The target is cytidine deaminase from a Bacteroidota bacterium, an enzyme that converts cytidine to uridine. The site comprises its N-terminal strand and the neighboring surface.

Target sequence: MRHELRIVYEELLPEELEEEDKRLLKAAKAAAAHAYAPYSGFPVGAAVRLTDGRIFTGNNQENAAFPSGLCAERTVLFYVGSQALMTEIDALAVFAPKSPTPVMPCGACRQVMHEYQSHAHRPWVLIFAGASKTVYRFIGVENLLPFAFLWRPS

Starting minibinder, 64 residues: VKEIIIRFERKPRSSEESYRFLSRSRRELRRNGKADEFISNFLELLSMLEESGYSPEFVIIDRR

Predicted starting complex, target first:
């Protein structure tokens, strides 16, 4: 029996994004400027869009005890979840000004993204950006393979 | 639009075949501009499929 798995994404110039996604990325970029990242020196901003167009932002909040820190994605996602709005999320953008390539979420953040998207009405639009000329656009957290697939139940 | 399509069927590989396949796969992903973290995790996915008795292959499609 043959099986197939597809990973689909776009590498785009920022001007090729839809206008609503450009606004989302702009919000993530602005949020990165206020990150608390004294230990790594690596600020990250994140923005979430709801189906009604509202945008929420977050940024990484580091801690001298590293396990007490929180990434940008989780900062904004947990806030939106705390407002009982997780089902309304339809897009997430992440920006790291010091990343030479579009920044990709860590495994813990992907796990939270996977959990939250499972309650959404449709797959999220995902925008990842850095200091690079291009951005990545995914539709659905499942396209962040191999990271999502490497979650191994045993 | 970029796609990576992984096709696999139950057809175990020897350790030597797997080594050659994974080495080739790393070079192909690097040639296609994938970051080292992406490459590492993608190769781990392929290895998991091989450990389960599958013989994965993949193709990278770059449409504009």
């Amino acid at each position: 029996m043959r099986h197939e798995l597809r990973i689909v994404y776009e590498e785009l110039l920022p001007e090729e994004l839809e206008e609503e996604d450009k606004r989302l990325l702009k919000a993530a970029k602005a949020a990165a400027a206020h990150a608390y990242a004294p230990y790594s020196g690596f600020p990250v901003g994140a923005a979430v869009r709801l189906t009604d167009g509202r945008i929420f932002t977050g940024n990484n909040q580091e801690n001298a005890a590293f396990p007490s820190g929180l990434c940008a994605e989780r900062t904004v996602l947990f806030y939106v979840g705390s407002q009982a709005l997780m089902t309304e999320i339809d897009a997430l953008a992440v920006f790291a000004p010091k990343s030479p390539t579009p920044v990709m979420p860590c495994g813990a953040c992907r796990q939270v993204m996977h959990e939250y998207q499972s309650h959404a009405h449709r797959p999220w639009v995902l925008i990842f950006a850095g200091a690079s000329k291009t951005v990545y656009r995914f539709i659905g957290v499942e396209n962040l393979l191999p990271f999502a697939f490497l979650w191994r139940p045993s | 639009v970029k796609e990576i399509i992984i096709r696999f069927e139950r057809k175990p590989r020897s350790s030597e075949e797997s080594y050659r396949f994974l080495s080739r796969s790393r070079r192909e992903l690097r040639r296609n501009g994938k970051a080292d973290e992406f490459i590492s995790n993608f190769l781990e996915l392929l290895s998991m499929l091989e450990e389960s008795g599958y013989s994965p292959e993949f193709v990278i499609i770059d449409r504009r």

All structures and binding outcomes here come from prediction, not measurement.

The binder's first strand pairs with the target's strand: K2, I4, I6 and F8 form backbone hydrogen bonds with target Y9, I7, L5 and H3, respectively. Salt bridges join binder K2, E3 and R7 to target E11, R6 and E4, and the binder's second helix adds nonpolar contacts. Each round alters the current lead, initially this starting design. Residues belong to the binder unless marked as the target's.

## Round 1

With I4→F + N41→H in place, predicted binding falls. I4 belongs to the paired strand, whereas N41, in the second helix, has no stable contact. The variant cannot be placed confidently on the target, so contacts cannot explain the decline. The starting design stays.

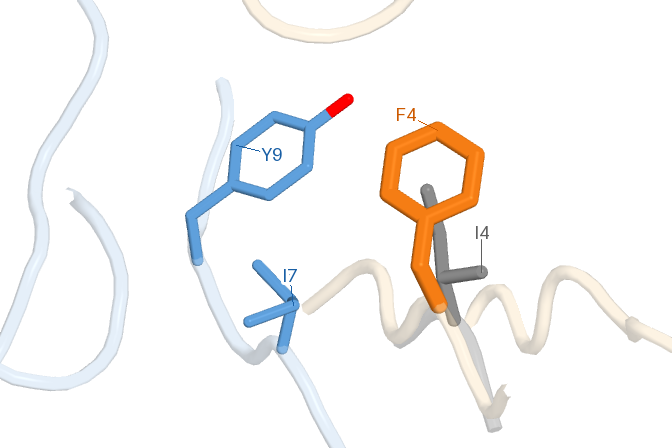
I4→F near target I7 and Y9, with the old side chain gray, the new one orange and target residues blue. These views use one predicted model apiece and draw its polar contacts as dashes; the description keeps to bonds found in a majority of the models.

## Round 2

The I4→L + I6→L variant greatly underperforms the current lead in predicted binding and is set aside. Both isoleucines pair with the target strand, and I6 also rests against target L5. No reliable complex emerges, but leucine lacks isoleucine's β-branching and may support the strand less well.

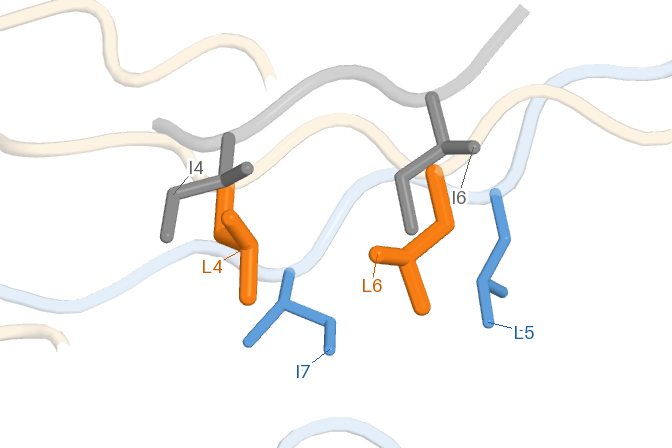
I4→L + I6→L beside target L5 and I7.

## Round 3

For K34→L + N41→M, modelled binding is much stronger, and this variant becomes the current lead. Loop position 34 gives up its hydrogen bond to target Y9 and only grazes target Y9 and Y136. M41, unlike the asparagine, settles against target M104 and R110, plausibly because its long nonpolar chain suits methionine and arginine's hydrocarbon stem.

Elsewhere, I4 gains contact with target Y9, and A35 and F38 with target Y136. The credit cannot be divided between the replacements.

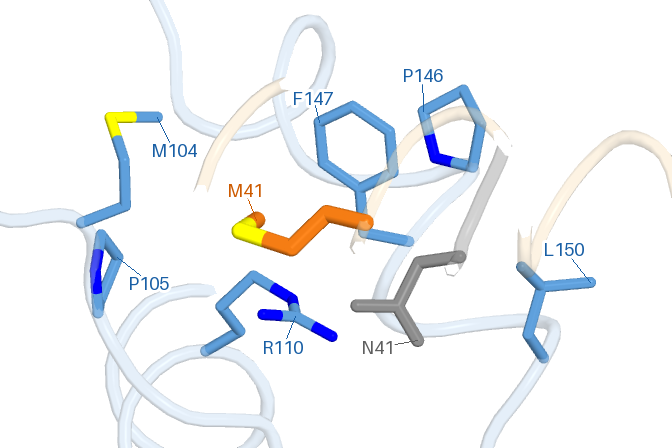
N41→M among target M104, P105, R110 and P146.

## Round 4

What K2→F + L34→R does is sharply reduce predicted binding, so neither replacement is kept. F2 preserves the backbone pairing with target Y9 but cannot form lysine's salt bridge to target E11. R34 restores a hydrogen bond to target Y9, while I4 loses its packing there. Lost charge pairing and looser packing may both contribute.

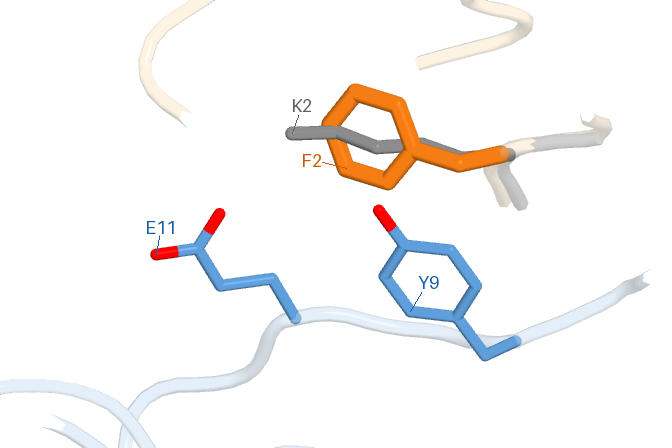
K2→F beside target Y9 and E11.

## Round 5

In the I6→V + F8→Y variant, computed recognition of the target is better, and both strand replacements carry forward. V6, still β-branched, retains the contacts with target L5. Y8 keeps phenylalanine's contacts with target H3, E4 and L5 and also reaches target F147. Helix residues L45 and L49 meet that ring too, suggesting that strand and helix enclose it together.

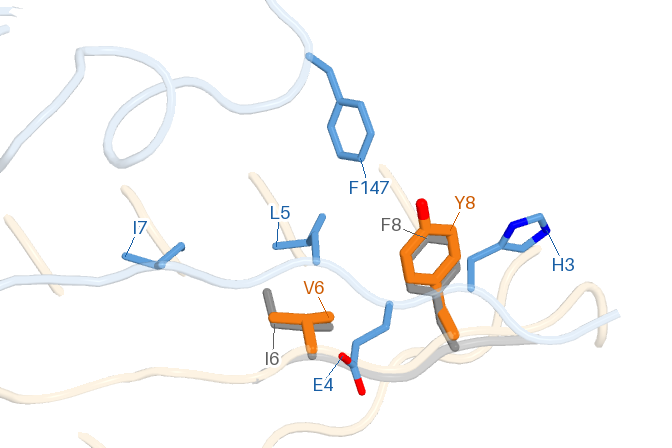
I6→V + F8→Y with target H3, L5 and F147.

## Round 6

For M41→G + F42→M, the interface is predicted to bind worse, and the current lead stands. M42 contacts target I7 as phenylalanine does. Glycine, however, surrenders M41's packing against target M104, R110 and L144 and merely brushes target L145. The vacated space is a likely cost.

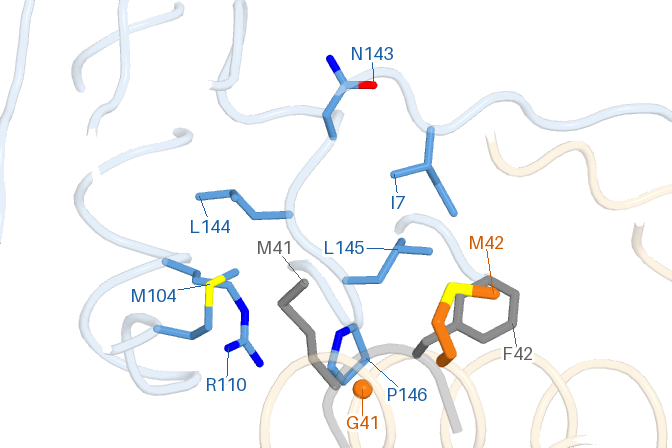
M41→G + F42→M near target I7, M104, R110 and L144.

## Round 7

With E3→G + E44→Q in place, expected binding falls steeply, and the pair is dropped. In the current lead, strand residue E3 forms a salt bridge with target R6, and helix residue E44 with target R110. The variant's placement is uncertain, but removing the charges that complement these arginines may matter, as may glycine's poor fit to strands.

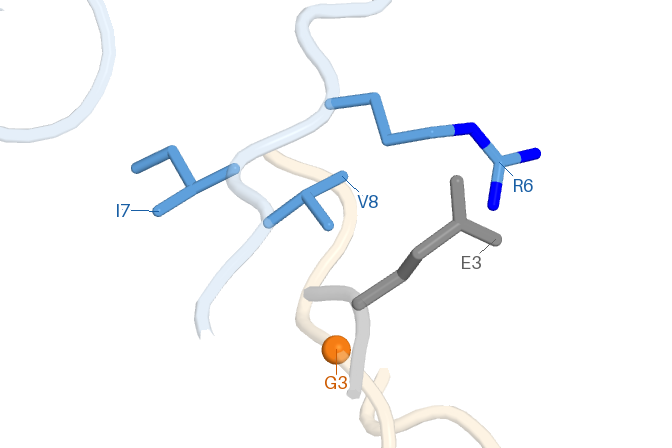
E3→G beside target R6, I7 and V8.

## Round 8

The Y8→S + M41→A variant falls far short of the current lead in modelled binding and is discarded. Y8 lies against the target's strand and F147, and M41 against target M104, R110 and L144. No dependable structure results, though such short side chains probably cannot fill either space.

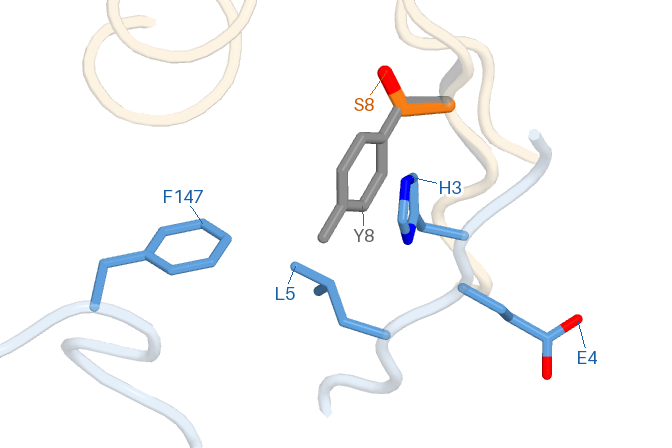
Y8→S, overlaid on the earlier design's pose, near target H3, E4, L5 and F147.

## Round 9

For V6→W + E37→W, predicted binding is much weaker than that of the current lead, which stays. V6 adjoins target L5, while E37, early in the second helix, touches target V103 and hydrogen-bonds to the backbone of target M104. Tryptophan may crowd either position, but without a trustworthy complex this remains conjecture.

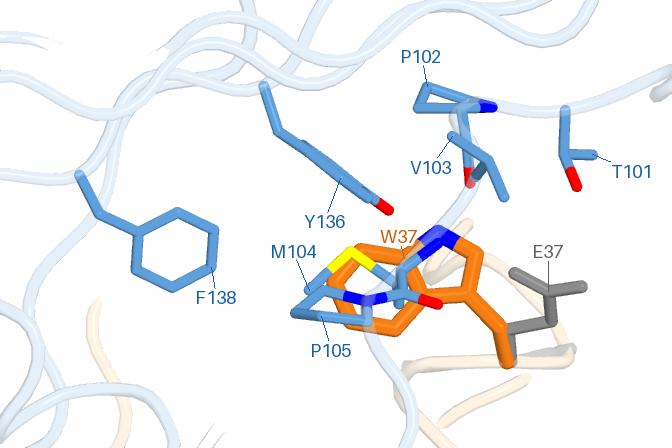
E37→W, overlaid on the earlier design's pose, near target V103, M104 and Y136.

## Round 10

What D36→P + F42→V does is boost predicted binding, giving a new current lead. P36 rests against target T101, which aspartate only skims, and proline often suits the start of a helix. The smaller V42 nearly withdraws from target I7, while F38 gains contact there. L45 reaches target L5, although it and L49 leave target F147. The gain may reflect this repacking of the helix.

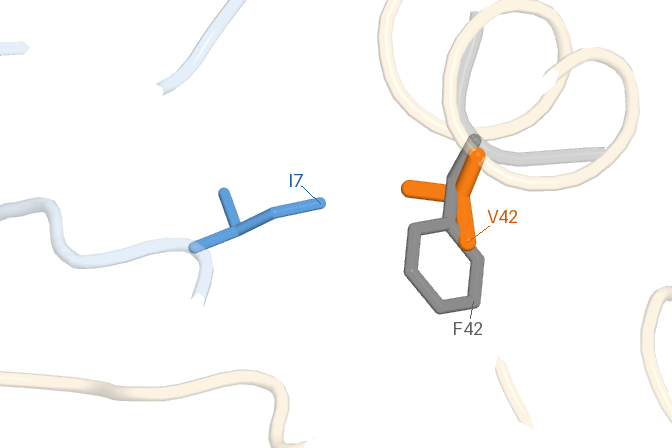
F42→V beside target I7.

## Round 11

In the E3→W + M41→Q variant, modelled recognition is poorer, and neither replacement is retained. W3 lies against target R6 and V8 but forfeits the salt bridge. Q41 trades methionine's packing for a hydrogen bond to the backbone of target P105, and E44 loses its bridge to target R110. The new contacts apparently fail to compensate.

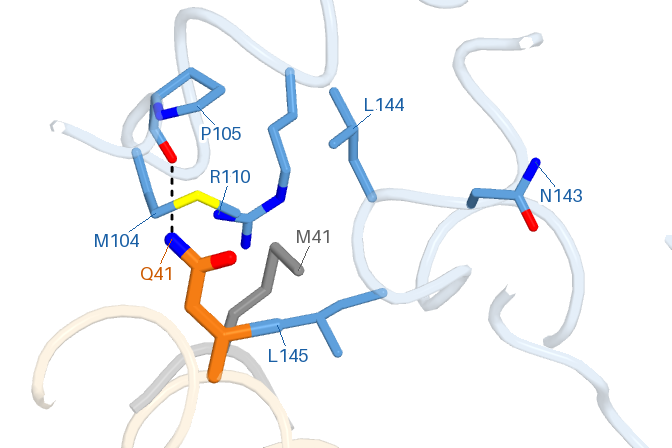
M41→Q among target M104, P105, R110 and L144.

## Round 12

For V1→G + M41→N, the interface is expected to bind far worse, leaving the current lead unchanged. G1 loses valine's packing against target E10, and N41 only grazes target R110 and L144. A short polar residue seems a poor substitute for M41, although the strand's end may also loosen.

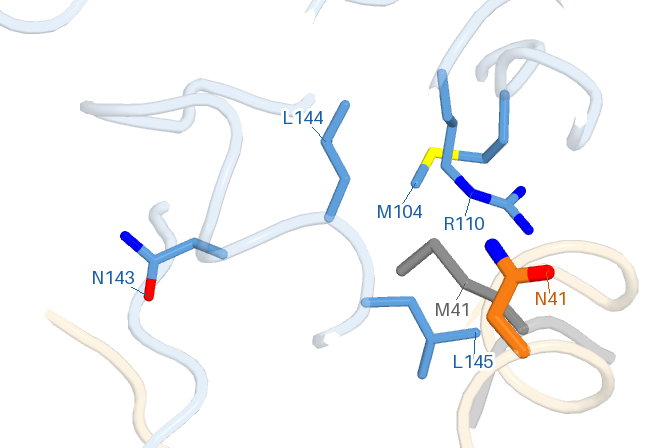
M41→N near target M104, R110 and L144.

## Round 13

With I4→M + L45→N in place, computed binding falls sharply, and the variant is set aside. M4 keeps its backbone pairing but shifts its packing from target Y9 to target I7. In the helix, N45 exchanges target L5 and P146 for target L145 and F147, nonpolar neighbors that probably suit an amide poorly. K2 also loses its salt bridge.

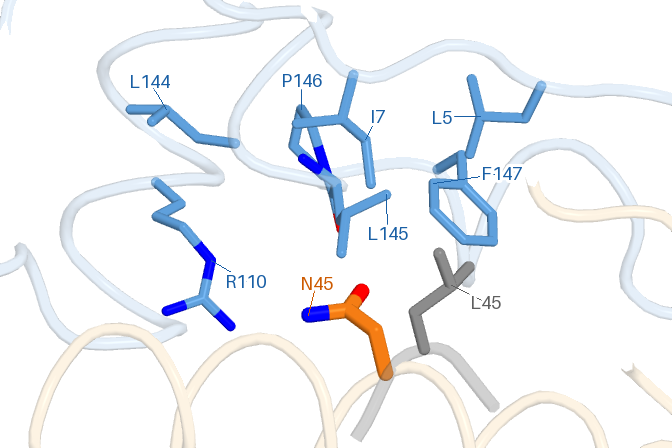
L45→N among target L5, L145, P146 and F147.

## Round 14

The V6→M + L49→S variant greatly underperforms the current lead in predicted binding and is not kept. M6 maintains the strand pairing and adds packing against target L5 and I7. Helix position 49 scarcely reaches target L150 before or after. These contacts do not explain the large drop; lost β-branching or a less stable helix might.

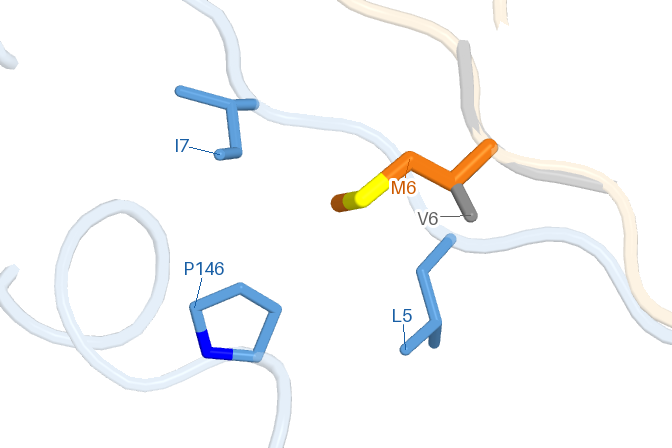
V6→M near target L5, I7 and P146.

## Round 15

For A35→F + E37→F, modelled binding is much weaker, so the current lead remains. Both rings find partners: target Y9, M104 and Y136 for F35, and target M104 and R110 for F37. Yet the hydrogen bonds from A35's backbone to target Y136 and from E37 to target M104 disappear. Added bulk seems to disturb a close fit where loop meets helix.

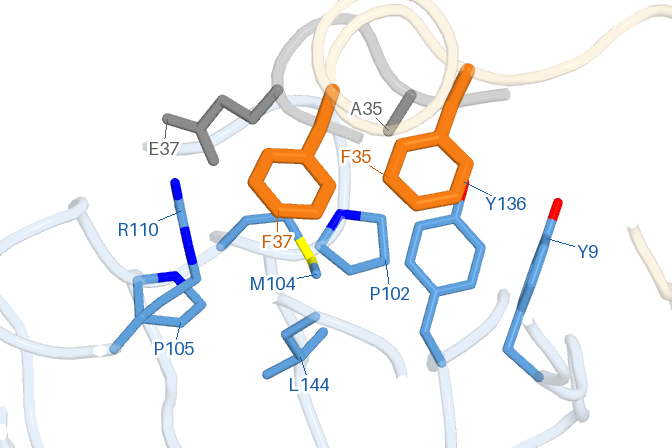
A35→F + E37→F among target Y9, M104, R110 and Y136.

## Round 16

What E9→K + F38→M does is greatly reduce expected binding, and the pair is rejected. Loop residue E9 lies against target R2, whereas K9, possibly repelled by that arginine, only brushes target M1. M38 keeps the ring's contacts with target Y9, Y136 and F138 but loses target I7 and M104, suggesting that a broad aromatic group spans this patch better.

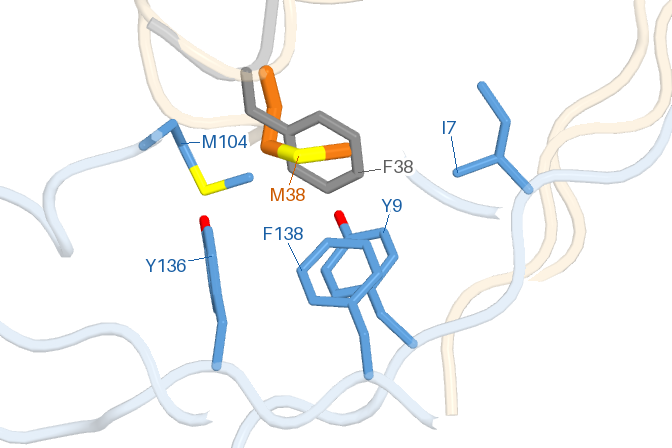
F38→M among target I7, Y9, M104, Y136 and F138.

## The resulting design

The best design comes from round 10 and carries I6→V + F8→Y + K34→L + D36→P + N41→M + F42→V. Its predicted binding is far better than the starting design's.

Final sequence: VKEIIVRYERKPRSSEESYRFLSRSRRELRRNGLAPEFISMVLELLSMLEESGYSPEFVIIDRR

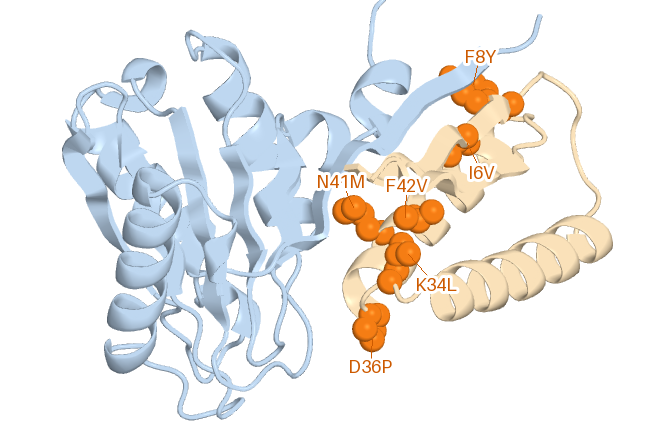
The final complex, with the target pale blue, the binder pale orange and side chains that differ from the start as orange spheres.

Because replacements come in pairs, individual preferences are inferences. The predictions favor a strand that pairs with target H3 through Y9, with β-branched residues at positions 4 and 6 and an aromatic ring at 8. They also favor complementary charges: K2, E3 and E44 opposite target E11, R6 and R110.

Along the second helix, they favor phenylalanine at 38 for the target's aromatic patch, methionine at 41 against target M104, R110 and L144, and nonpolar leucine at 45. The entry to that helix suits a small A35, P36 and a hydrogen-bonding E37. They disfavor removing the salt bridges, making position 41 short or polar, and placing bulky rings at 4, 6, 35 or 37.